The target, a response regulator receiver protein from Spirosoma: MNDGTKAHSGRTHRGAKILLIDDSPDHCSLIQTVLRESIPDSHLLIASTREQAISQLKSCQDAKESLPRLILLDLYFPLRDDGWQVLQLLKESSSPYRLIPVTVLSYSSQAEDIQTSYDLGATSYIVKPGTFQQWIAYFEALRQYWWQTVSLPI

The starting design, a minibinder of 90 residues: MNSEEVQLSLLSILVAVAQENPGNRDAIAEADKFVALMMAEVDGKSPEEIREVLRKHIAEIEREAEKKDPDDRKVLKENASYVRELVERV

The two are predicted to dock like this:
Amino acid sequence: MNDGTKAHSGRTHRGAKILLIDDSPDHCSLIQTVLRESIPDSHLLIASTREQAISQLKSCQDAKESLPRLILLDLYFPLRDDGWQVLQLLKESSSPYRLIPVTVLSYSSQAEDIQTSYDLGATSYIVKPGTFQQWIAYFEALRQYWWQTVSLPI
Amino acid sequence: MNSEEVQLSLLSILVAVAQENPGNRDAIAEADKFVALMMAEVDGKSPEEIREVLRKHIAEIEREAEKKDPDDRKVLKENASYVRELVERV
């Protein structure tokens, strides 16, 4: 007996993609839960290394699928300098991913770290909040202005 | 208002600014930066400290706005204006 999963294969309605670059399973699980509530139409892709992030993006290009509409980049990945290097790679002038909005996630509230992220091409910066409700509020704001209302790349 | 309530108001301000200025990605990202800086600095502070932080940033936003083309200036001035209204509620 065929189950109902085949009946859904003719539906081409797909939520837009979000790429999360984060090597912490606990953070990834939290973000997935937050996105289910705040941006329910999204498809979350997870990369736990720089190489996986590039591979995920290249896979979209090779399959002629849409690129992610948003990248969430954990700055401590696993070290801060590694997160900076990923951001630079994504935003360098030759990058085919340069126009994808990047939100940096970080425990650092230092003004220098915030400024550096924007200088390197970040479009948003979230100091990681301590409560689930604060996470929801931040992602609701991102949905309203980067996801739905602000001009998107591609 | 405590710092969490102020932080939520700052997010609402950013959404309003972005919705009123669709398509100006660079100016909206700069408004986002100022909001992120304010949200980080107000965390855990008293209402009087919060008012001082917000007023300092309003002054900086207005200085940067004067350096911008008219469309970008509009975005930053709206940001500053909404934050000024927030100060009155703190």
């Amino acid at each position: 007996m065929n189950d109902g999963t085949k009946a859904h294969s003719g539906r081409t309605h797909r939520g837009a993609k979000i790429l999360l670059i984060d090597d912490s399973p606990d953070h990834c699980s939290l973000i997935q839960t937050v996105l289910r509530e705040s941006i329910p139409d999204s498809h979350l892709l997870i990369a736990s290394t720089r190489e996986q992030a590039i591979s995920q993006l290249k896979s979209c290009q090779d399959a002629k699928e849409s690129l992610p509409r948003l990248i969430l980049l954990d700055l401590y990945f696993p070290l801060r300098d590694d997160g900076w290097q990923v951001l630079q790679l994504l935003k360098e002038s030759s990058s085919p991913y340069r126009l994808i909005p990047v939100t940096v996630l970080s425990y650092s509230s230092q003004a220098e770290d915030i400024q550096t992220s924007y200088d390197l091409g970040a479009t948003s910066y979230i100091v990681k909040p301590g409560t689930f409700q604060q996470w929801i509020a931040y992602f609701e704001a991102l949905r309203q202005y980067w996801w739905q209302t602000v001009s998107l790349p591609i | 208002m405590n710092s969490e309530e102020v932080q939520l108001s700052l997010l609402s301000i950013l959404v309003a600014v972005a919705q009123e200025n669709p398509g100006n990605r660079d100016a909206i990202a700069e408004a986002d930066k100022f909001v992120a800086l304010m949200m980080a600095e107000v965390d855990g502070k008293s209402p009087e400290e919060i008012r001082e932080v917000l007023r300092k940033h309003i002054a900086e936003i207005e200085r940067e706005a004067e350096k911008k083309d008219p469309d970008d200036r509009k975005v930053l001035k709206e940001n500053a204006s909404y934050v000024r209204e927030l100060v009155e509620r703190v």

The site on the target spanned a helix carrying Ile114, Gln115 and Tyr118, a strand around Ser124, and another helix carrying Tyr138, Ala141 and Tyr145. Helix 1 of the binder lay along the Tyr138 helix, while helix 2 reached across to the strand and the Tyr118 helix. All structures here were computed, and every statement about binding was derived from those models rather than measured. Each mutant was compared with the current lead, initially the starting design.

Valine in place of Leu11 probably left the binder holding the target far less tightly, according to the prediction. Leu11, on helix 1, had rested against the target's Tyr138 and Ala141. With valine, the binder could not be placed reliably on the target. Valine is shorter and less suited to a helix, so it may have failed to fill this hydrophobic patch. Leucine was retained.

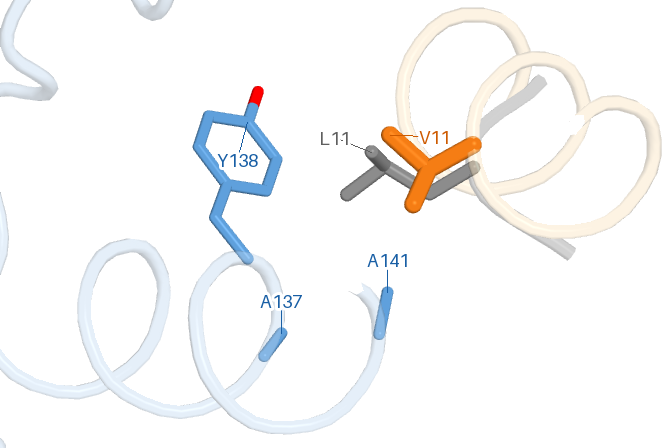
Valine in place of Leu11, with the old side chain in gray, the new one in orange, and target residues Ala137, Tyr138 and Ala141 in blue. Here and below, any dashes link polar atoms that lie close in one sampled model; some don't hold up in repeat predictions, and the text doesn't count them.

Consider phenylalanine in place of Ala36 together with glycine in place of Ala40. The pair hurt predicted binding severely. On helix 2, Ala36 had only grazed the target's Ile114, Tyr118 and Tyr125, while Ala40 had sat against its loop residue Ser109. The mutant gave no trustworthy model of the complex. One mutation added bulk, and the other removed a methyl group and made the backbone more flexible, but this mutant could not separate their effects. Neither was kept.

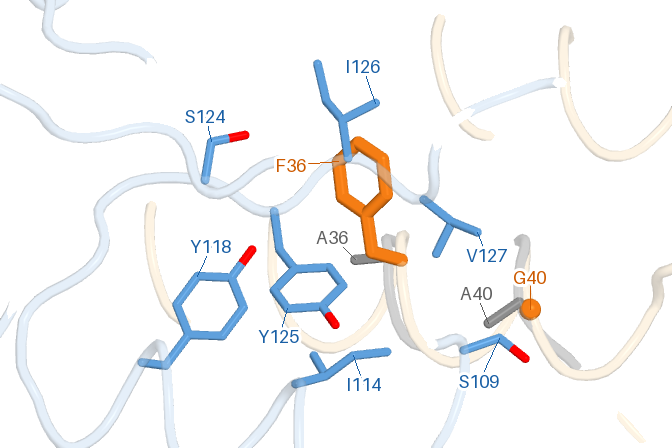
Phenylalanine in place of Ala36 and glycine in place of Ala40, with target residues including Ser109, Ile114, Tyr118 and Tyr125.

The predicted affinity for tyrosine in place of Ile28 was classed as compromised. Ile28, on helix 2, had lain against both Tyr145 and Trp146 of the target, whereas tyrosine kept only Tyr145. The binder's Leu14 and Asp32 also lost their contacts with Tyr145, including the aspartate's hydrogen bond. The larger ring seems to have disturbed the side chains gathered around that target residue, and the starting design remained the current lead.

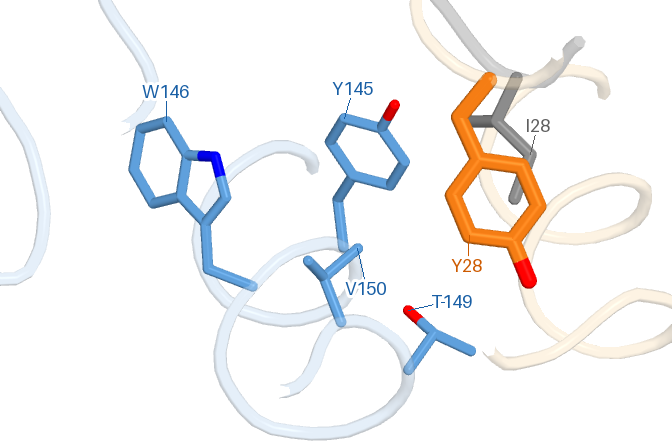
Tyrosine in place of Ile28, beside the target's Tyr145, Trp146, Thr149 and Val150.

With arginine in place of Ala29, the computed affinity of the binder for the target rose sharply. From helix 2, the alanine had scarcely reached the target's Tyr118, Thr123 and Trp146. Arginine lay against Tyr118, Ala122 and Thr123 and formed hydrogen bonds to the backbone of Tyr118 and Ala122. Its long chain ends in a guanidinium group, a good donor for exposed backbone carbonyls, which plausibly explains the gain. The binder's Asp32 gave up a hydrogen bond to the target's Ser124, apparently an affordable loss. This mutant became the current lead.

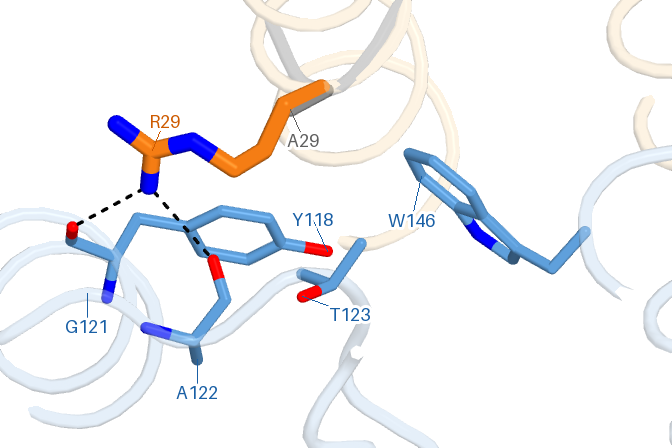
Arginine in place of Ala29, with the target's Tyr118, Gly121, Ala122 and Thr123.

The modelled grip of the mutant with methionine in place of Arg25 neither tightened nor loosened appreciably. Arg25, early in helix 2, had hydrogen-bonded to the backbone of the target's Leu99 and leaned on Val150. Methionine merely brushed Trp146 and Thr149. The lost contacts therefore seemed to be worth little, perhaps because water competes well for hydrogen bonds at the edge of an interface. The current lead kept Arg25.

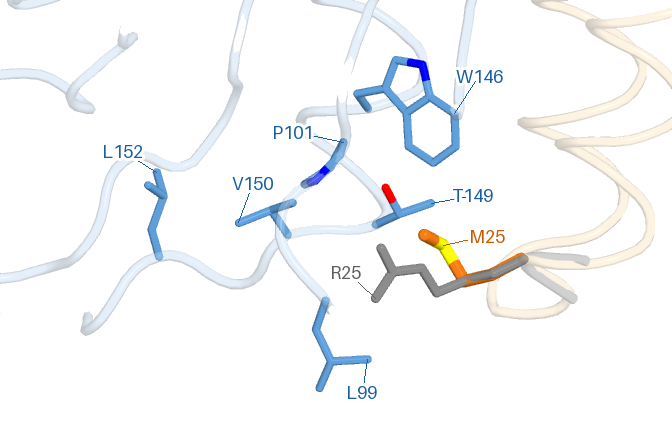
Methionine in place of Arg25, with target residues including Leu99, Trp146, Thr149 and Val150.

Arginine in place of Pro22 was predicted to leave the binder holding the target about as tightly as before. This loop proline had made no consistent contact, and arginine only skimmed the target's Gln148. A long polar side chain evidently offered little without a well-placed partner, and the mutation was not carried forward.

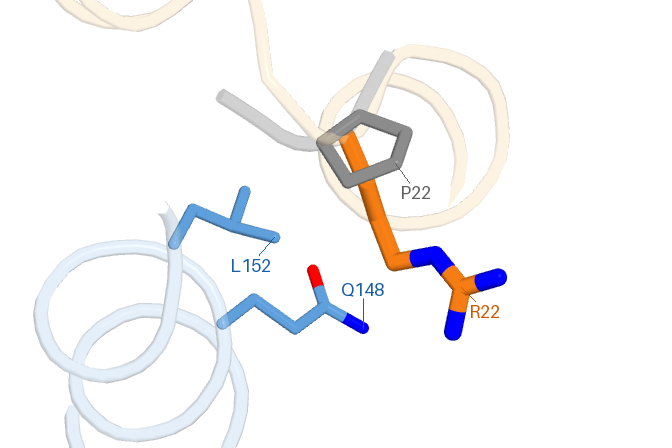
Arginine in place of Pro22, with the target's Gln148 and Leu152.

Now take methionine in place of Arg29. It hurt predicted binding. Methionine still touched the target's Thr123, but it no longer packed against Tyr118 and Ala122, and its side chain could not donate hydrogen bonds to their backbone. Since methionine is also long and flexible, the comparison suggested that reach alone was insufficient at this helix 2 position and that the polar tip mattered. Arg29 stayed.

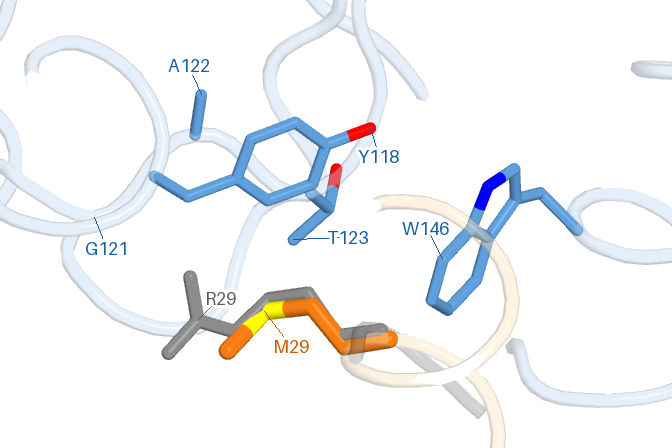
Methionine in place of Arg29, shown with Tyr118, Gly121, Ala122 and Thr123 of the target.

For leucine in place of Lys33, the predicted affinity was classed as badly compromised. Lys33, a turn along helix 2 from Arg29, had stretched across the target's Gln115 and Tyr118. Leucine met only Tyr118, and the binder's Arg29 lost its packing against the target's Thr123. Lysine offers a slender hydrocarbon chain to an aromatic ring and a charged end to polar surroundings, a combination that the shorter, branched leucine probably could not imitate. The mutation was dropped.

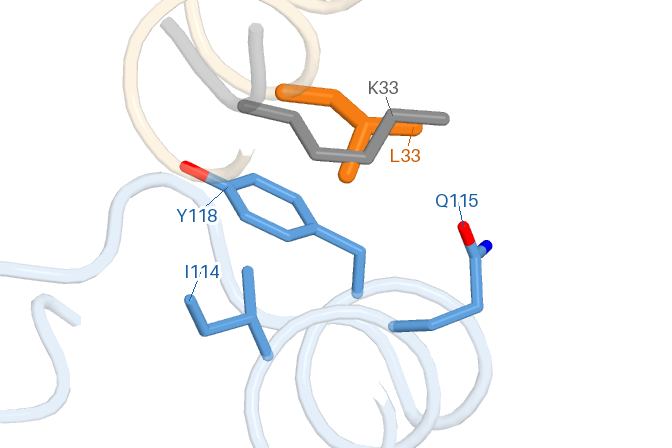
Leucine in place of Lys33, with the target's Ile114, Gln115 and Tyr118.

With tyrosine in place of Leu11 and valine in place of Leu37, the expected affinity fell steeply. Leu11 had joined helix 1 to the target's Tyr138 and Ala141, and Leu37 had joined helix 2 to its Ala111 and Ile114. No dependable arrangement of the two proteins emerged for the mutant. Tyrosine may have been too large for one patch, or valine too short for the other, but the loss could not be assigned to either. Both leucines remained.

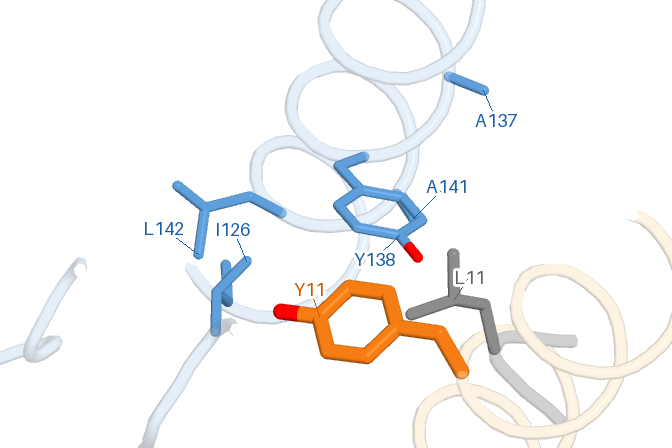
Tyrosine in place of Leu11, with target residues including Tyr138, Ala141 and Leu142.

The predicted grip of the mutant with valine in place of Leu14 and serine in place of Asp32 tightened. On helix 1, valine preserved the leucine's contact with the target's Tyr145. On helix 2, Asp32 had hydrogen-bonded to the target's Tyr118 and Tyr145 and rested against Tyr118 and Ser124. Serine nestled against Tyr118, bonded to it through both side chain and backbone, and also bonded to the backbone of Thr123. Elsewhere, the binder's Leu8 settled onto the target's Ala137 and Tyr138, and Arg29 reached its Gly121.

The smaller side chains may have let the helices seat more closely, although neither mutation was tested alone and so neither could take the credit. Both joined Arg29 in the current lead.

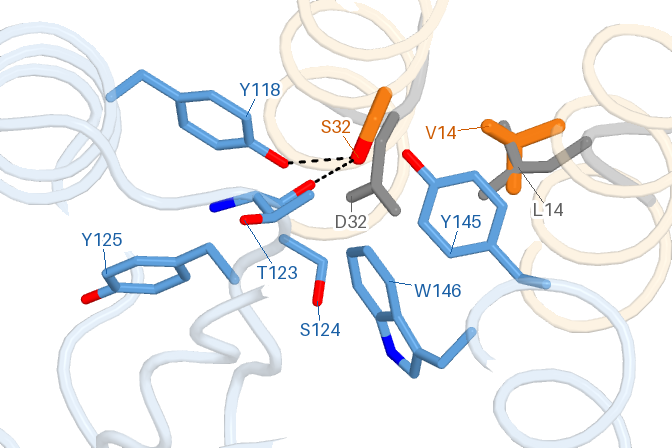
Serine in place of Asp32 and valine in place of Leu14, with target residues including Tyr118, Thr123, Ser124 and Tyr145.

Phenylalanine in place of Ala36, this time alone, probably left the modelled binding about as tight as it had been. Where alanine had hardly met the target, the ring lay against Ser124, Tyr125 and Leu142. However, the binder's Ser32 lost its packing and its backbone hydrogen bond with the target's Tyr118, so gains and losses may have cancelled. This cast some suspicion on Gly40 in the earlier pair, though that mutant had a different parent. Ala36 was retained.

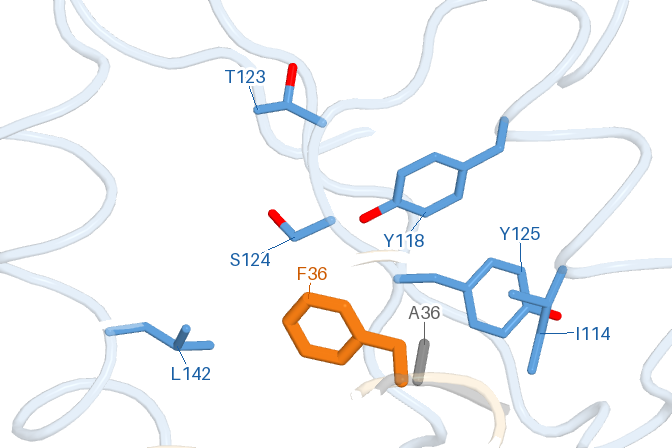
Phenylalanine in place of Ala36, with target residues including Tyr118, Ser124, Tyr125 and Leu142.

Let's turn to lysine in place of Ala36 with tyrosine in place of Leu37. Together they did great harm to predicted binding. The binder adopted a different orientation, in which Lys36 lay against the target's Tyr145 and Tyr37 found no lasting partner, abandoning the leucine's contacts with the target's Ala111 and Ile114. A charge beside a largely hydrophobic surface, or a bulky ring where leucine had fitted, could each have disfavored the original arrangement. The current lead was unchanged.

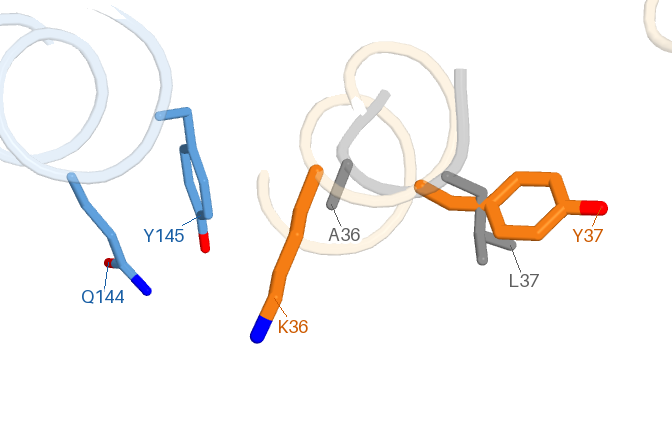
Lysine in place of Ala36 and tyrosine in place of Leu37, with the old binder laid onto the new pose and the target's Gln144 and Tyr145 drawn.

The computed affinity for methionine in place of Gln7 with arginine in place of Leu8 was classed as essentially unaltered. On helix 1, glutamine and methionine alike only grazed the target's Tyr138. Arginine traded the leucine's packing against Ala137 and Tyr138 for glancing contact with Gln133 and Ala137, and the binder's Ser32 eased off the target's Tyr118. The contacts did not explain why these losses cost so little. Neither mutation was adopted.

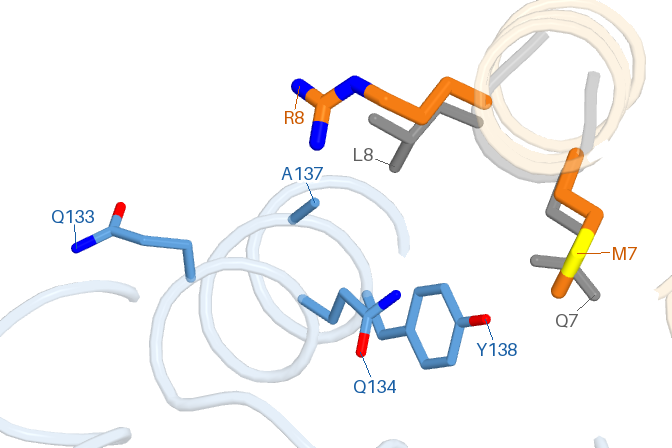
Arginine in place of Leu8 and methionine in place of Gln7, with the target's Gln133, Gln134, Ala137 and Tyr138.

With isoleucine in place of Gln7 and valine in place of Ser32, the predicted affinity fell a long way, and no convincing bound structure was obtained. Gln7 had made only marginal contact with the target's Tyr138, whereas the serine hydroxyl had bonded to its Tyr118 and Thr123. Valine lacks that hydroxyl and branches close to the backbone, making it the likelier cause, though isoleucine could have contributed. Both mutations were discarded.

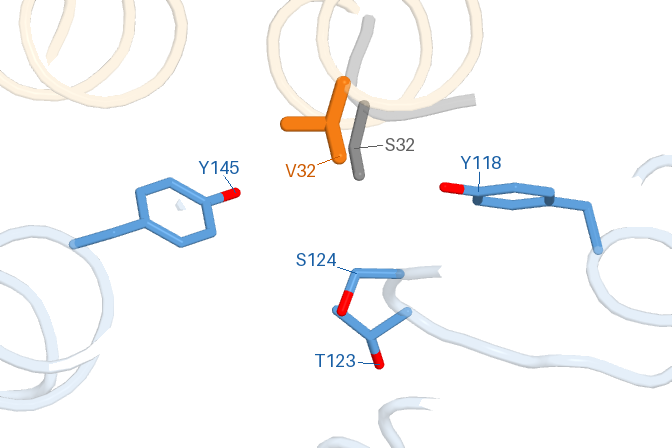
Valine in place of Ser32, with the target's Tyr118, Thr123, Ser124 and Tyr145.

The modelled grip of the mutant with tyrosine in place of Leu8 and leucine in place of Ser32 loosened greatly. Tyr8 touched the target's Ala137 but no longer Tyr138. Leu32 lay against the target's Tyr145, with none of the serine's hydrogen bonds to Tyr118 and Thr123. The whole binder shifted, and Arg29 lost touch with the target's Gly121. Crowding at position 32 was a reasonable reading, but the tyrosine could not be excluded. The current lead stood.

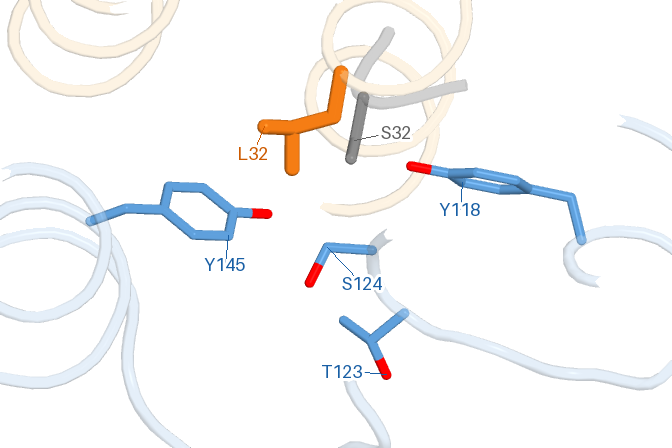
Leucine in place of Ser32, shown with Tyr118, Thr123, Ser124 and Tyr145 of the target.

Phenylalanine in place of Ser32 was predicted to leave the binder holding the target far less tightly. The ring met the target's Ser124 and Tyr145, but the serine's hydrogen bonds disappeared. On helix 1, Leu8 lost the target's Tyr138 and Val14 lost its Tyr145, and a new hydrogen bond from the backbone of the binder's Lys33 to the target's Tyr118 did not compensate. Here the loss belonged to position 32 alone, and it suggested that a large nonpolar side chain propped the interface apart. Serine was kept.

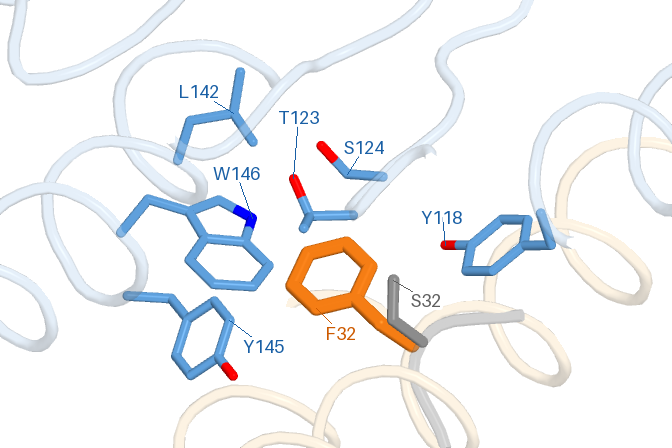
Phenylalanine in place of Ser32, with target residues including Tyr118, Thr123, Ser124 and Tyr145.

The best design overall carried valine in place of Leu14, arginine in place of Ala29 and serine in place of Asp32. It was predicted to bind far better than the starting design, and its interface was modelled with confidence.

Its sequence: MNSEEVQLSLLSIVVAVAQENPGNRDAIREASKFVALMMAEVDGKSPEEIREVLRKHIAEIEREAEKKDPDDRKVLKENASYVRELVERV

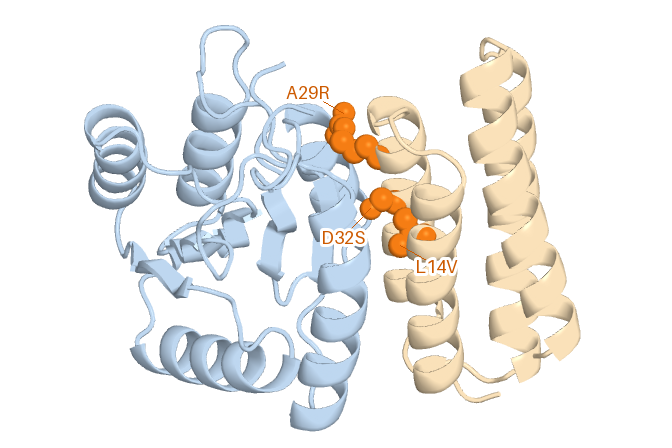
The whole final complex, with the target in pale blue, the binder in pale orange, and the side chains that differ from the start as orange spheres.

The predictions favored a binder whose helix 2 made well-fitted polar contacts around the target's Tyr118 and the backbone of Ala122 and Thr123. That meant a long hydrogen-bond donor, arginine, at binder position 29, lysine rather than leucine at 33, and a small polar residue at 32, where serine did best in company with Val14. Hydrophobic packing surrounded this center: binder Leu11 against the target's Tyr138 and Ala141, Val14 and Ile28 against its Tyr145, and Leu37 against its Ala111 and Ile114.

Binder positions 22 and 25 tolerated the mutations tried without benefit, as did 36 with phenylalanine alone, and 7 and 8 with methionine and arginine. Positions 37 and 40 were changed only in pairs, all of which fared poorly, so they called for caution. Above all, the predictions argued against shortening Leu11, enlarging Ile28 to tyrosine, and putting nonpolar side chains at 29, 32 or 33.